User: Which surface of this copper-binding protein from Ferrovibrio sp. does the antibody Fv cover?

Target: MKKLILATALFLALGGTGLDAFAQMMGKGEGEIRKVDKEASKITIKHGPIEGMDMPGMTMVFQVRDPGLLDKAKVGETVNFTVTKDSGAMVVTSVEPKK

Starting Fv: VH: EVKLLESGGGLVQPGGSQKLSCAASGFTFSKYDMSWVRQAPGKGLEWIGEINVDGSRTNYTPSLKDKFIISRDNAKNTLYLQMSKVRSEDTALYYCARMLVDELDYWGQGTTLTVSS VL: DIVMTQAAFSNPVTLGTSASISCRSSKSLVNYDGRTQLYWYLQKPGQSPQLLIYQLSNRASGVPDRFSSSGSGTDFTLRISRVEAEDVGVYYCAQAFDLIITFGGGTKLEIK

Co-folded model of the target and the binder:
């Protein structure tokens, strides 16, 4: 995103609303890995509320686009994770062990 | 073979306290969330609550959360249920159950708590 | 709290015929991933409960295919084809939508 041009010309029409929409698509959560399906590129997480997405605690199946994330994920592990909404799917973008 | 064995039931006076235990074997206990469920005589099933794999999170049926404390000792493969200020309506068969994802896929035989007068 | 409602008794059935057990939830059990968080348990006389169905329609390991479950987000049916004597017991539906599990009151399967 070009700071100089988009900030000036598009802020009145596009930039502000577009940036707010992108920010609302990102979430942060804490949960427990319950299943890893490498063939389907999916991860099941039993999680608390997801910050940034108005989602309560539940168990949910997420898409994963990074195969390396699936290779590191371990069932029964408590994690902090990030998630985005991409083309109508909920996609986990990072997973880190919770201390 | 997955086994869950509850103990610690028996006769308790109203207002008393009791701690139930559930011994687990045949699976890696520390990798599963666990639940307690009770069943009063002639009544249906009532979920009490759950505890996650490391004990850092518990959830309870809202009406029961001030009465029960769920804990676990992963080194001993044991789940616990602490009860306080018991009343006659706490007379029930108490089950422990393993949670695979959200389903209760294995249940113990239960231990009976009887609250006398 | 999500309330799960079942009739206490099924319509009596003849052995070898079909039975249906209804369950209703006070709110939709469809979560954000499109799966329905509905569960069925059977408690045979004198036994602990056992898992039959998870996430609306998936049979647990060892459950015969004559057991099936379907429904909407709030109205659910467990169907038992070719009822056998060993199917006698109390059937509980349950929800696990938001990390709180709620059982229905249970439906006793009756055989004529």
């Amino acid at each position: 995103m070009k700071k100089l041009i988009l900030a000036t010309a598009l802020f009145l029409a596009l930039g502000g609303t577009g940036l707010d929409a992108f920010a609302q698509m990102m979430g942060k959560g804490e949960g427990e890995i319950r299943k890893v399906d490498k063939e389907a590129s999916k991860i099941t997480i039993k999680h608390g509320p997801i910050e940034g997405m108005d989602m309560p605690g539940m168990t949910m199946v997420f898409q994963v686009r990074d195969p390396g994330l699936l290779d590191k994920a371990k069932v029964g592990e408590t994690v902090n994770f990030t998630v985005t909404k991409d083309s109508g799917a909920m996609v986990v973008t990072s997973v880190e062990p919770k201390k | 073979e997955v086994k869950l064995l509850e103990s610690g039931g028996g006769l308790v006076q109203p207002g008393g306290s009791q701690k139930l235990s559930c011994a687990a074997s045949g699976f890696t206990f520390s990798k599963y969330d666990m639940s307690w469920v009770r069943q009063a005589p002639g009544k249906g099933l009532e979920w009490i609550g759950e505890i996650n794999v490391d004990g850092s999170r518990t959830n309870y049926t809202p009406s029961l959360k001030d009465k029960f404390i769920i804990s676990r000792d992963n080194a001993k493969n044991t789940l616990y249920l602490q009860m306080s200020k018991v009343r006659s309506e706490d007379t029930a068969l108490y089950y422990c159950a393993r949670m695979l994802v959200d389903e209760l896929d294995y249940w113990g035989q239960g231990t009976t708590l009887t609250v006398s007068s | 709290d999500i309330v799960m409602t079942q009739a206490a008794f099924s319509n009596p059935v003849t052995l070898g015929t079909s039975a249906s057990i209804s369950c209703r939830s006070s709110k939709s059990l469809v979560n954000y991933d499109g799966r329905t968080q509905l569960y069925w348990y059977l408690q045979k006389p004198g036994q602990s409960p056992q898992l039959l169905i998870y996430q609306l329609s998936n049979r647990a390991s060892g459950v015969p295919d004559r057991f099936s479950s379907s429904g909407s987000g709030t109205d659910f049916t467990l169907r038992i084809s070719r009822v056998e004597a060993e199917d006698v017991g109390v059937y509980y539906c349950a929800q696990a939508f938001d990390l709180i599990i709620t059982f229905g009151g249970g439906t006793k399967l009756e055989i004529k």

Expert: It covers strands carrying E32, R34, K46 and M58 to V61, plus loop residues M55 and G57. Binder residues are marked HC (heavy chain) or LC (light chain), unmarked ones are the target's, and numbering is sequential along each chain. All structures and binding outcomes here are computed predictions, not measurements.

User: What does HC R57Y do? The arginine forms a salt bridge with E32 but lies near the positive K46.

Expert: It is predicted to be deleterious. Tyrosine finds no steady partner, and the HC D102 bridge to K46 also goes, so lost charge pairing is the likely cost.

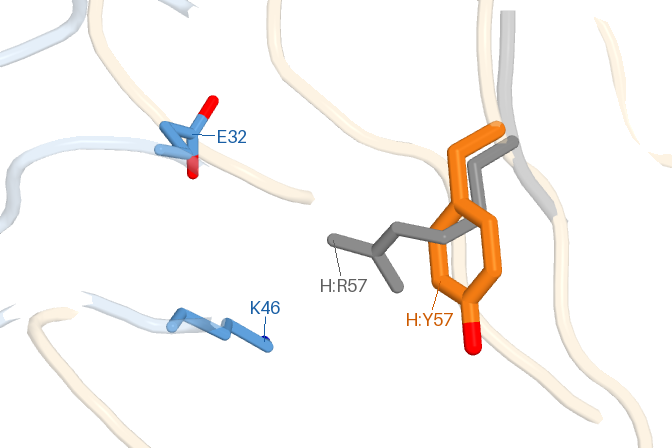
HC R57Y beside target E32 and K46, with the old side chain gray, the new one orange and target residues blue. Throughout, dashed lines are the polar contacts of just the one model drawn; the text goes by what most predictions agree on, which may be fewer bonds.

User: And HC D33A/LC R35N? The aspartate pairs with K46 but sits near the negative E32, while the arginine rests against V61.

Expert: This variant is a better predicted binder and becomes the baseline. Both new residues only graze the target. HC E50 gains a bridge to R34 and HC N52 meets E32, while HC K31, HC V53 and HC R57 lose contacts. Relieving repulsion may help, though neither mutation is isolated.

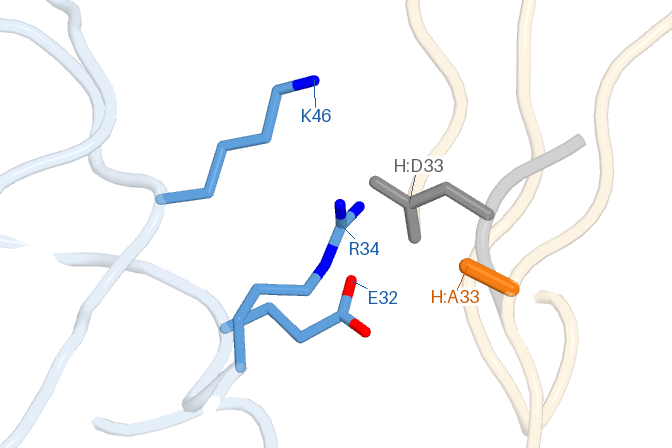
HC D33A with target E32, R34 and K46.

User: HC N52 now touches E32 and hydrogen-bonds to T78. What about HC N52G?

Expert: The modelled interface improves, and the mutation is kept. Glycine makes little contact, but HC V53 now lies against E32 and hydrogen-bonds to it through the backbone. Removing the side chain probably lets CDR-H2 settle closer.

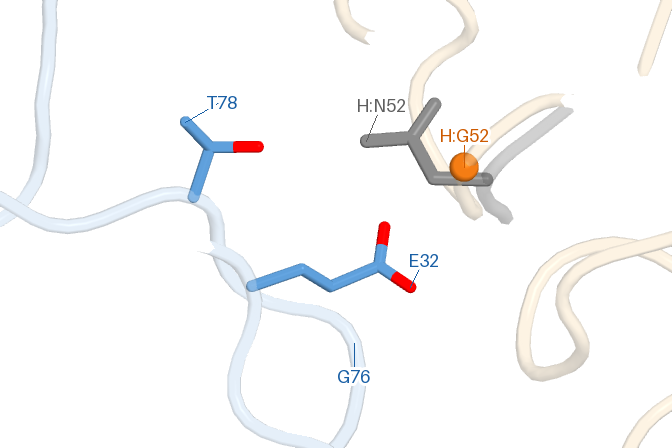
HC N52G with target E32, G76 and T78.

User: Next is HC D54G/LC D98K. HC D54 hydrogen-bonds to T78 near the like-charged E32; LC D98 just brushes G57.

Expert: The pair is predicted to be deleterious. Lysine reaches P56, but both HC 54 and HC S56 lose their bonds to T78, which may outweigh the relieved repulsion.

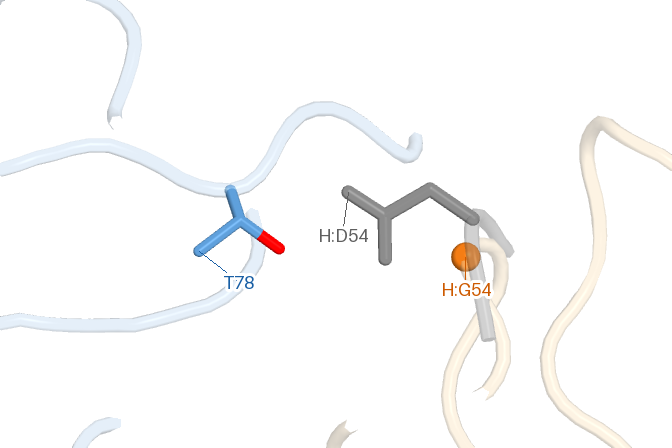
HC D54G with target T78.

User: How about HC V53I/D54E/D102T? The valine contacts E32 and G76, HC D54 bonds to T78, and HC D102 bridges R34 and K46 while bonding to T59.

Expert: That gives a far poorer predicted binder. Isoleucine adds V75 and glutamate meets G76, but the T78 bonds disappear, and threonine merely leans on T59. Removing the acid between the basic residues is a plausible main cause.

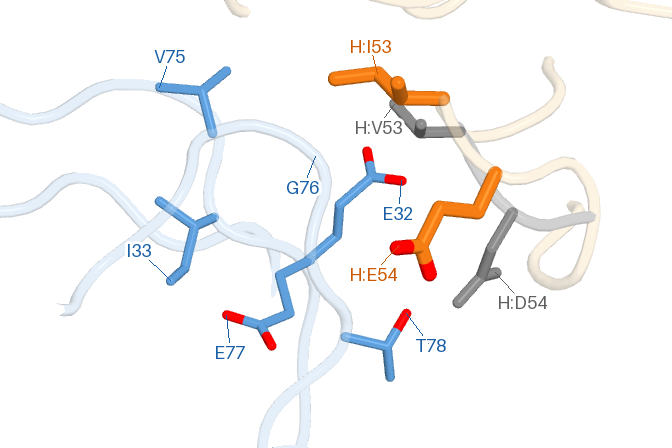
HC V53I/D54E with target E32, V75, G76 and T78.

User: What of HC V101I/LC L99Y? The valine lies against R34 and K35, and the leucine against K46, G57 and M58.

Expert: The modelled interface deteriorates sharply. Isoleucine keeps the valine's contacts, and tyrosine keeps the leucine's while adding H47, so the contacts don't explain the drop.

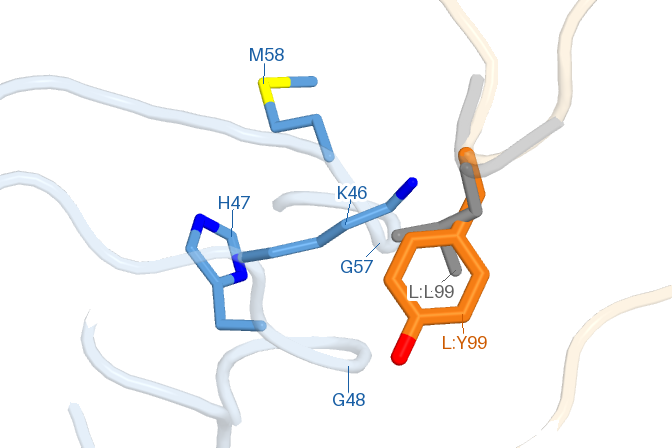
LC L99Y with target K46, H47, G57 and M58.

User: And HC S56P/D102E with LC Y32H? The serine bonds to T78, the aspartate engages R34, K46 and T59, and the tyrosine nestles among M55, M58 and M60.

Expert: Together they make a poorer predicted binder. Histidine retains the methionines, but proline loses T78 and glutamate loses R34. Despite new hydrogen bonds elsewhere, the longer acid may fit this site less well.

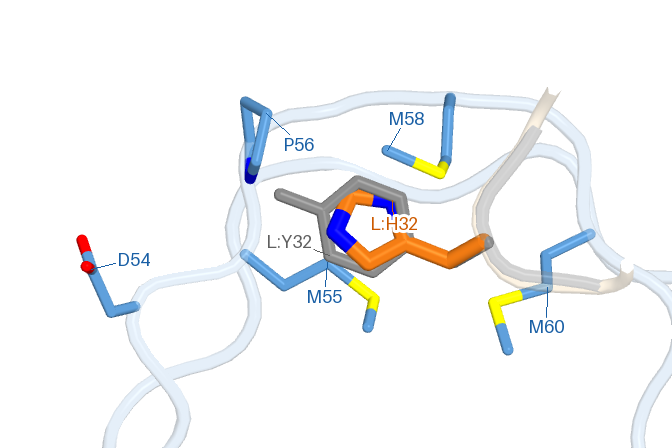
LC Y32H with target M55, M58 and M60.

User: What happens with HC A33L/S56K? The alanine skims E32 and R34, and the serine has its T78 bond.

Expert: The effect is predicted to be deleterious. Leucine reaches R34, but lysine has no stable contact and HC V53 loses E32. Bulk at HC 33 may displace CDR-H2.

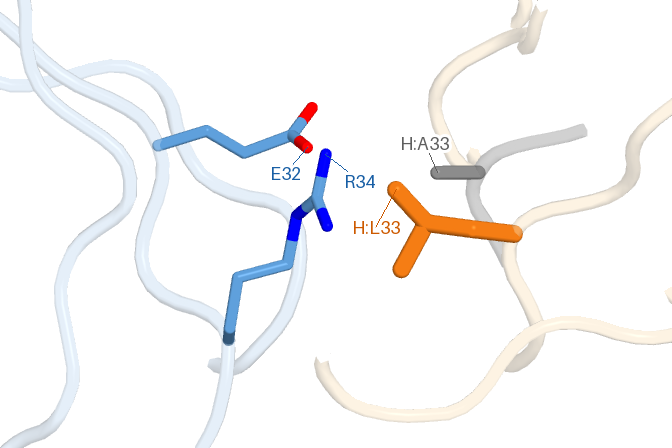
HC A33L with target E32 and R34.

User: What about HC V101I alone, where valine touches R34 and K35?

Expert: It is predicted to be neutral, so the baseline stays. Isoleucine preserves those contacts and the backbone bond to R34. This points to LC L99Y as the earlier problem, perhaps because its ring fits poorly.

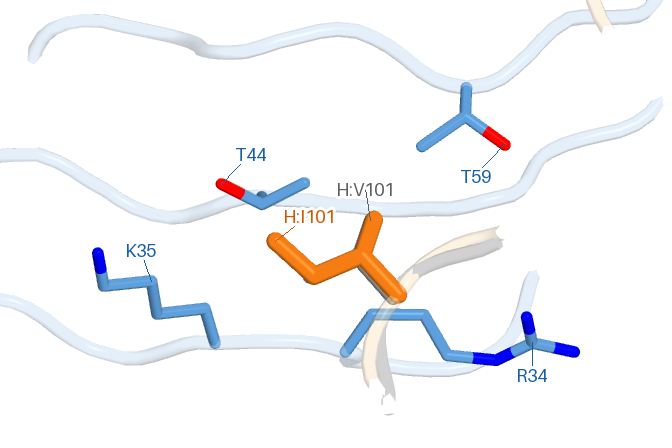
HC V101I with target R34, K35, T44 and T59.

User: Next, HC V53L/R57K with LC N31G? The valine meets E32 and G76. The arginine now bridges E30, touches G31 and T78, and bonds to the K46 backbone. The asparagine bonds to the T59 backbone.

Expert: This variant is a much poorer predicted binder. Lysine keeps E30 and T78 but loses G31 and K46, leucine shifts its packing from E32 to V75, and glycine lets go of T59. The lost hydrogen bonds probably add up.

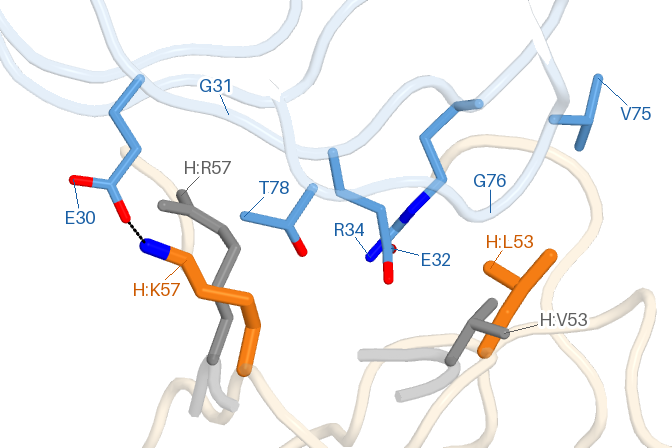
HC V53L/R57K with target E30, G31, E32, V75, G76 and T78.

User: And LC F97I? The phenylalanine only grazes G57 and M58.

Expert: Predicted binding is essentially unchanged, and the mutation is not kept. Isoleucine is just as peripheral, which likely explains the tolerance.

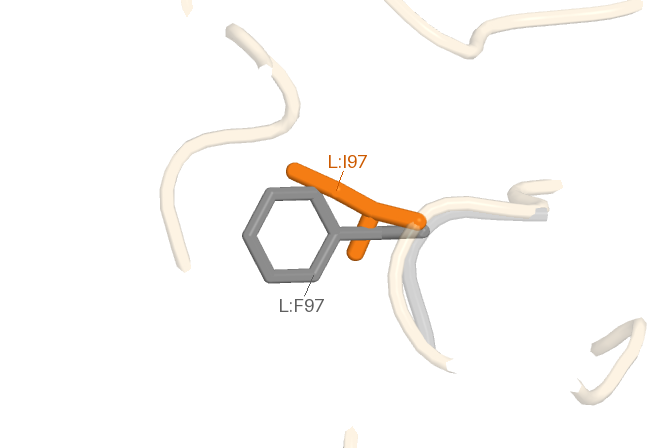
LC F97I, with no target residue near enough to draw.

User: What about HC D54T/LC L99E? The aspartate bonds to T78, and the leucine covers K46, G57 and M58.

Expert: The modelled interface deteriorates. Threonine loses the T78 bond. Glutamate keeps the backbone bond to K46 but forms no salt bridge and gives up packing against K46 and M58, suggesting that this spot prefers a nonpolar side chain.

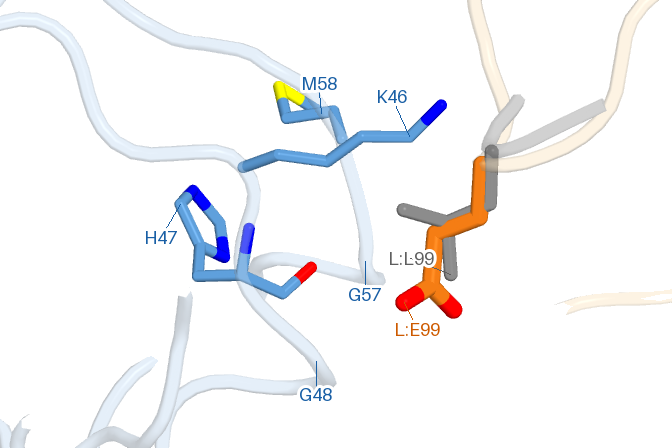
LC L99E with target K46, G57 and M58.

User: How does HC V101L fare, given the valine's contacts with R34 and K35?

Expert: It yields a poorer predicted binder. Leucine holds R34 but loses K35. Valine and isoleucine both branch at the beta carbon, a shape that seems to suit this site.

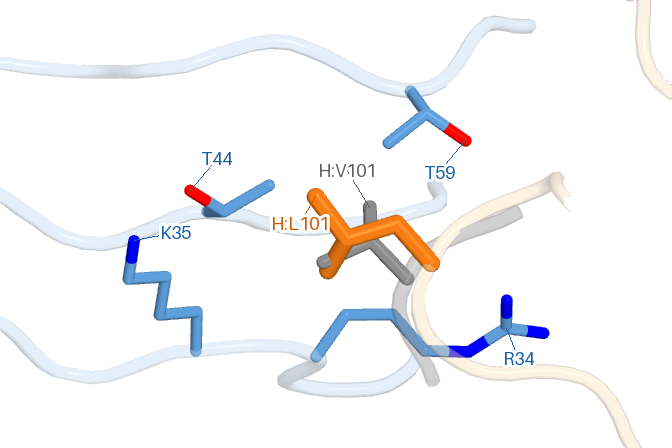
HC V101L with target R34, K35, T44 and T59.

User: And HC A33P/V53A with LC D98N? The alanine skims E32 and R34, the valine contacts E32 and G76, and the aspartate brushes G57.

Expert: The combination is predicted to be beneficial and becomes the baseline. Proline rests against R34, alanine keeps G76 and the backbone bond to E32, and asparagine stays marginal. Compact side chains may fit better, but no single mutation can be credited.

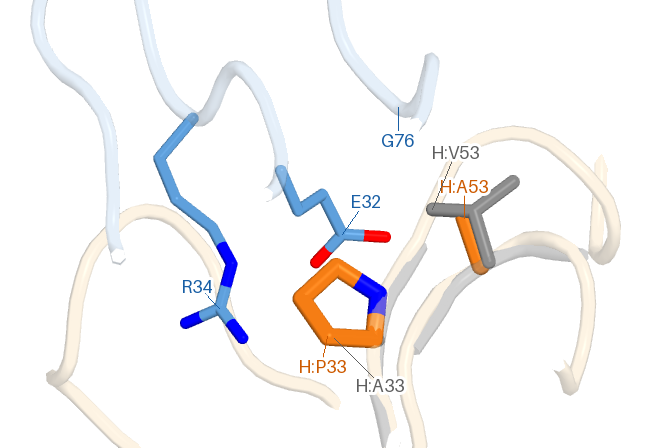
HC A33P/V53A with target E32, R34 and G76.

User: What does HC S56H do to the serine's bond with T78?

Expert: The mutation is predicted to be neutral and is not carried forward. Histidine leans on T78 instead, while new bonds from HC D54 and HC R57 to the target backbone may compensate.

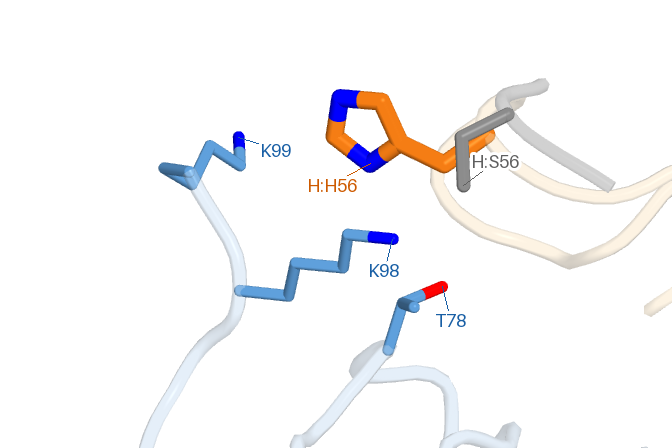
HC S56H with target T78, K98 and K99.

User: What about HC P33F/R57K with LC N98S? Proline touches R34, arginine spans E30, G31, K46 and T78, and asparagine grazes G57.

Expert: The modelled interface deteriorates badly. Serine changes little, and phenylalanine reaches E32, R34 and K46, but lysine loses all steady contact and HC E50 loses its R34 bridge. The ring may crowd the charged cluster.

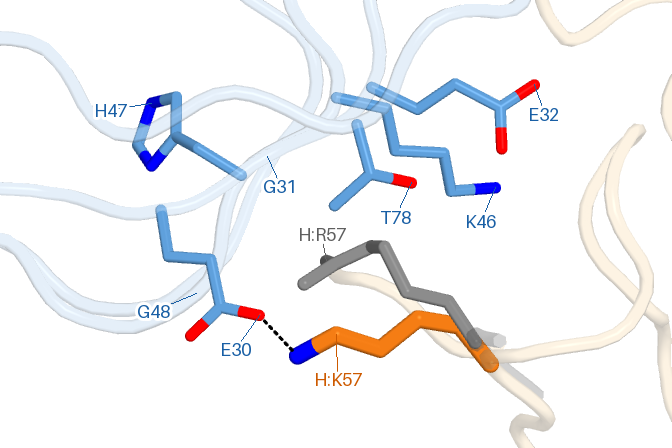
HC R57K with target E30, G31, K46 and T78.

User: And HC P33T/G52Y/V101Q? Proline meets R34, glycine skims E32, and valine meets R34 and K35.

Expert: This is a poorer predicted binder. Threonine bonds to E32 and R34, tyrosine contacts E32 and the K46 backbone, and glutamine keeps the valine's partners. However, HC R57 leaves G31 and T78, possibly displaced by the tyrosine.

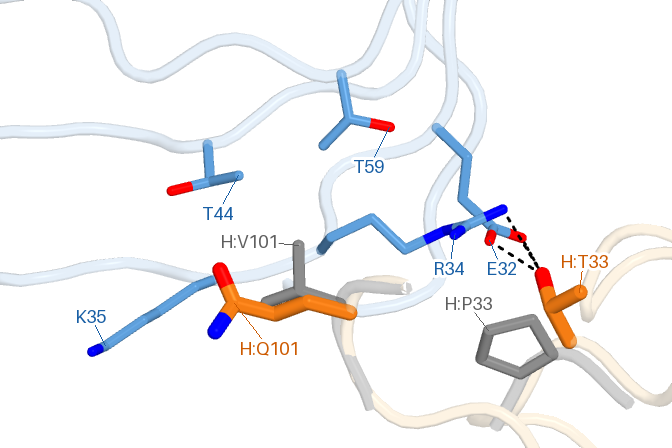
HC P33T/V101Q with target E32, R34 and K35.

User: What about LC F97R, where phenylalanine just brushes M58?

Expert: The modelled interface is about the same, so the baseline stands. Arginine also hardly reaches M58, so its charge probably matters little here.

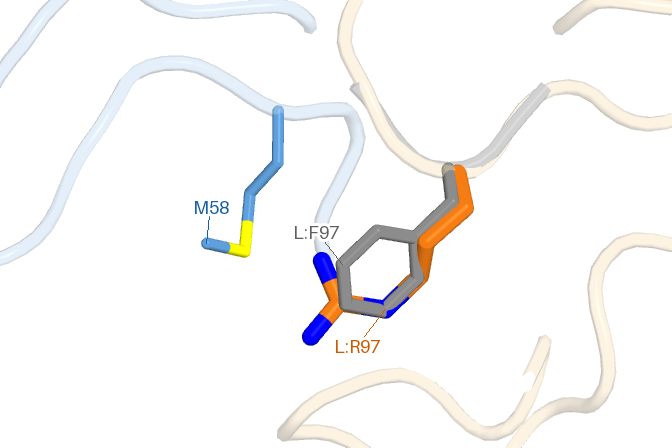
LC F97R with target M58.

User: Which design comes out best, and what does this target want?

Expert: The best carries HC D33P/N52G/V53A and LC R35N/D98N. It is a far better predicted binder than the start, with a confidently modelled interface.

Final Fv: VH: EVKLLESGGGLVQPGGSQKLSCAASGFTFSKYPMSWVRQAPGKGLEWIGEIGADGSRTNYTPSLKDKFIISRDNAKNTLYLQMSKVRSEDTALYYCARMLVDELDYWGQGTTLTVSS VL: DIVMTQAAFSNPVTLGTSASISCRSSKSLVNYDGNTQLYWYLQKPGQSPQLLIYQLSNRASGVPDRFSSSGSGTDFTLRISRVEAEDVGVYYCAQAFNLIITFGGGTKLEIK

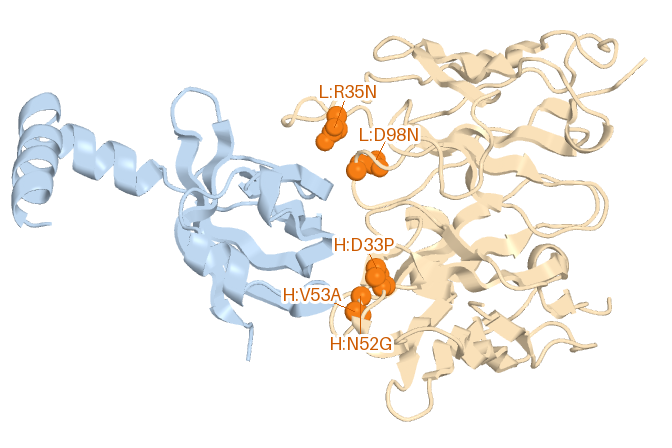
The final complex, with the target pale blue, the binder pale orange and side chains changed from the start as orange spheres.

The predictions favor acids at HC E50 and HC D102 facing R34 and K46, arginine at HC 57 reaching E30, and polar contacts with T78 from HC 54 and HC 56. They favor compact residues at HC 33, HC 52 and HC 53, and valine or isoleucine at HC 101. LC Y32 and LC L99 supply nonpolar packing around the methionines, while LC N31 and LC D33 hydrogen-bond to the target backbone. LC 97 tolerates change.

The predictions disfavor bulk near E32, replacing HC R57 or HC D102, leucine at HC 101, and tyrosine or glutamate at LC 99, although much of that evidence comes from combined mutations.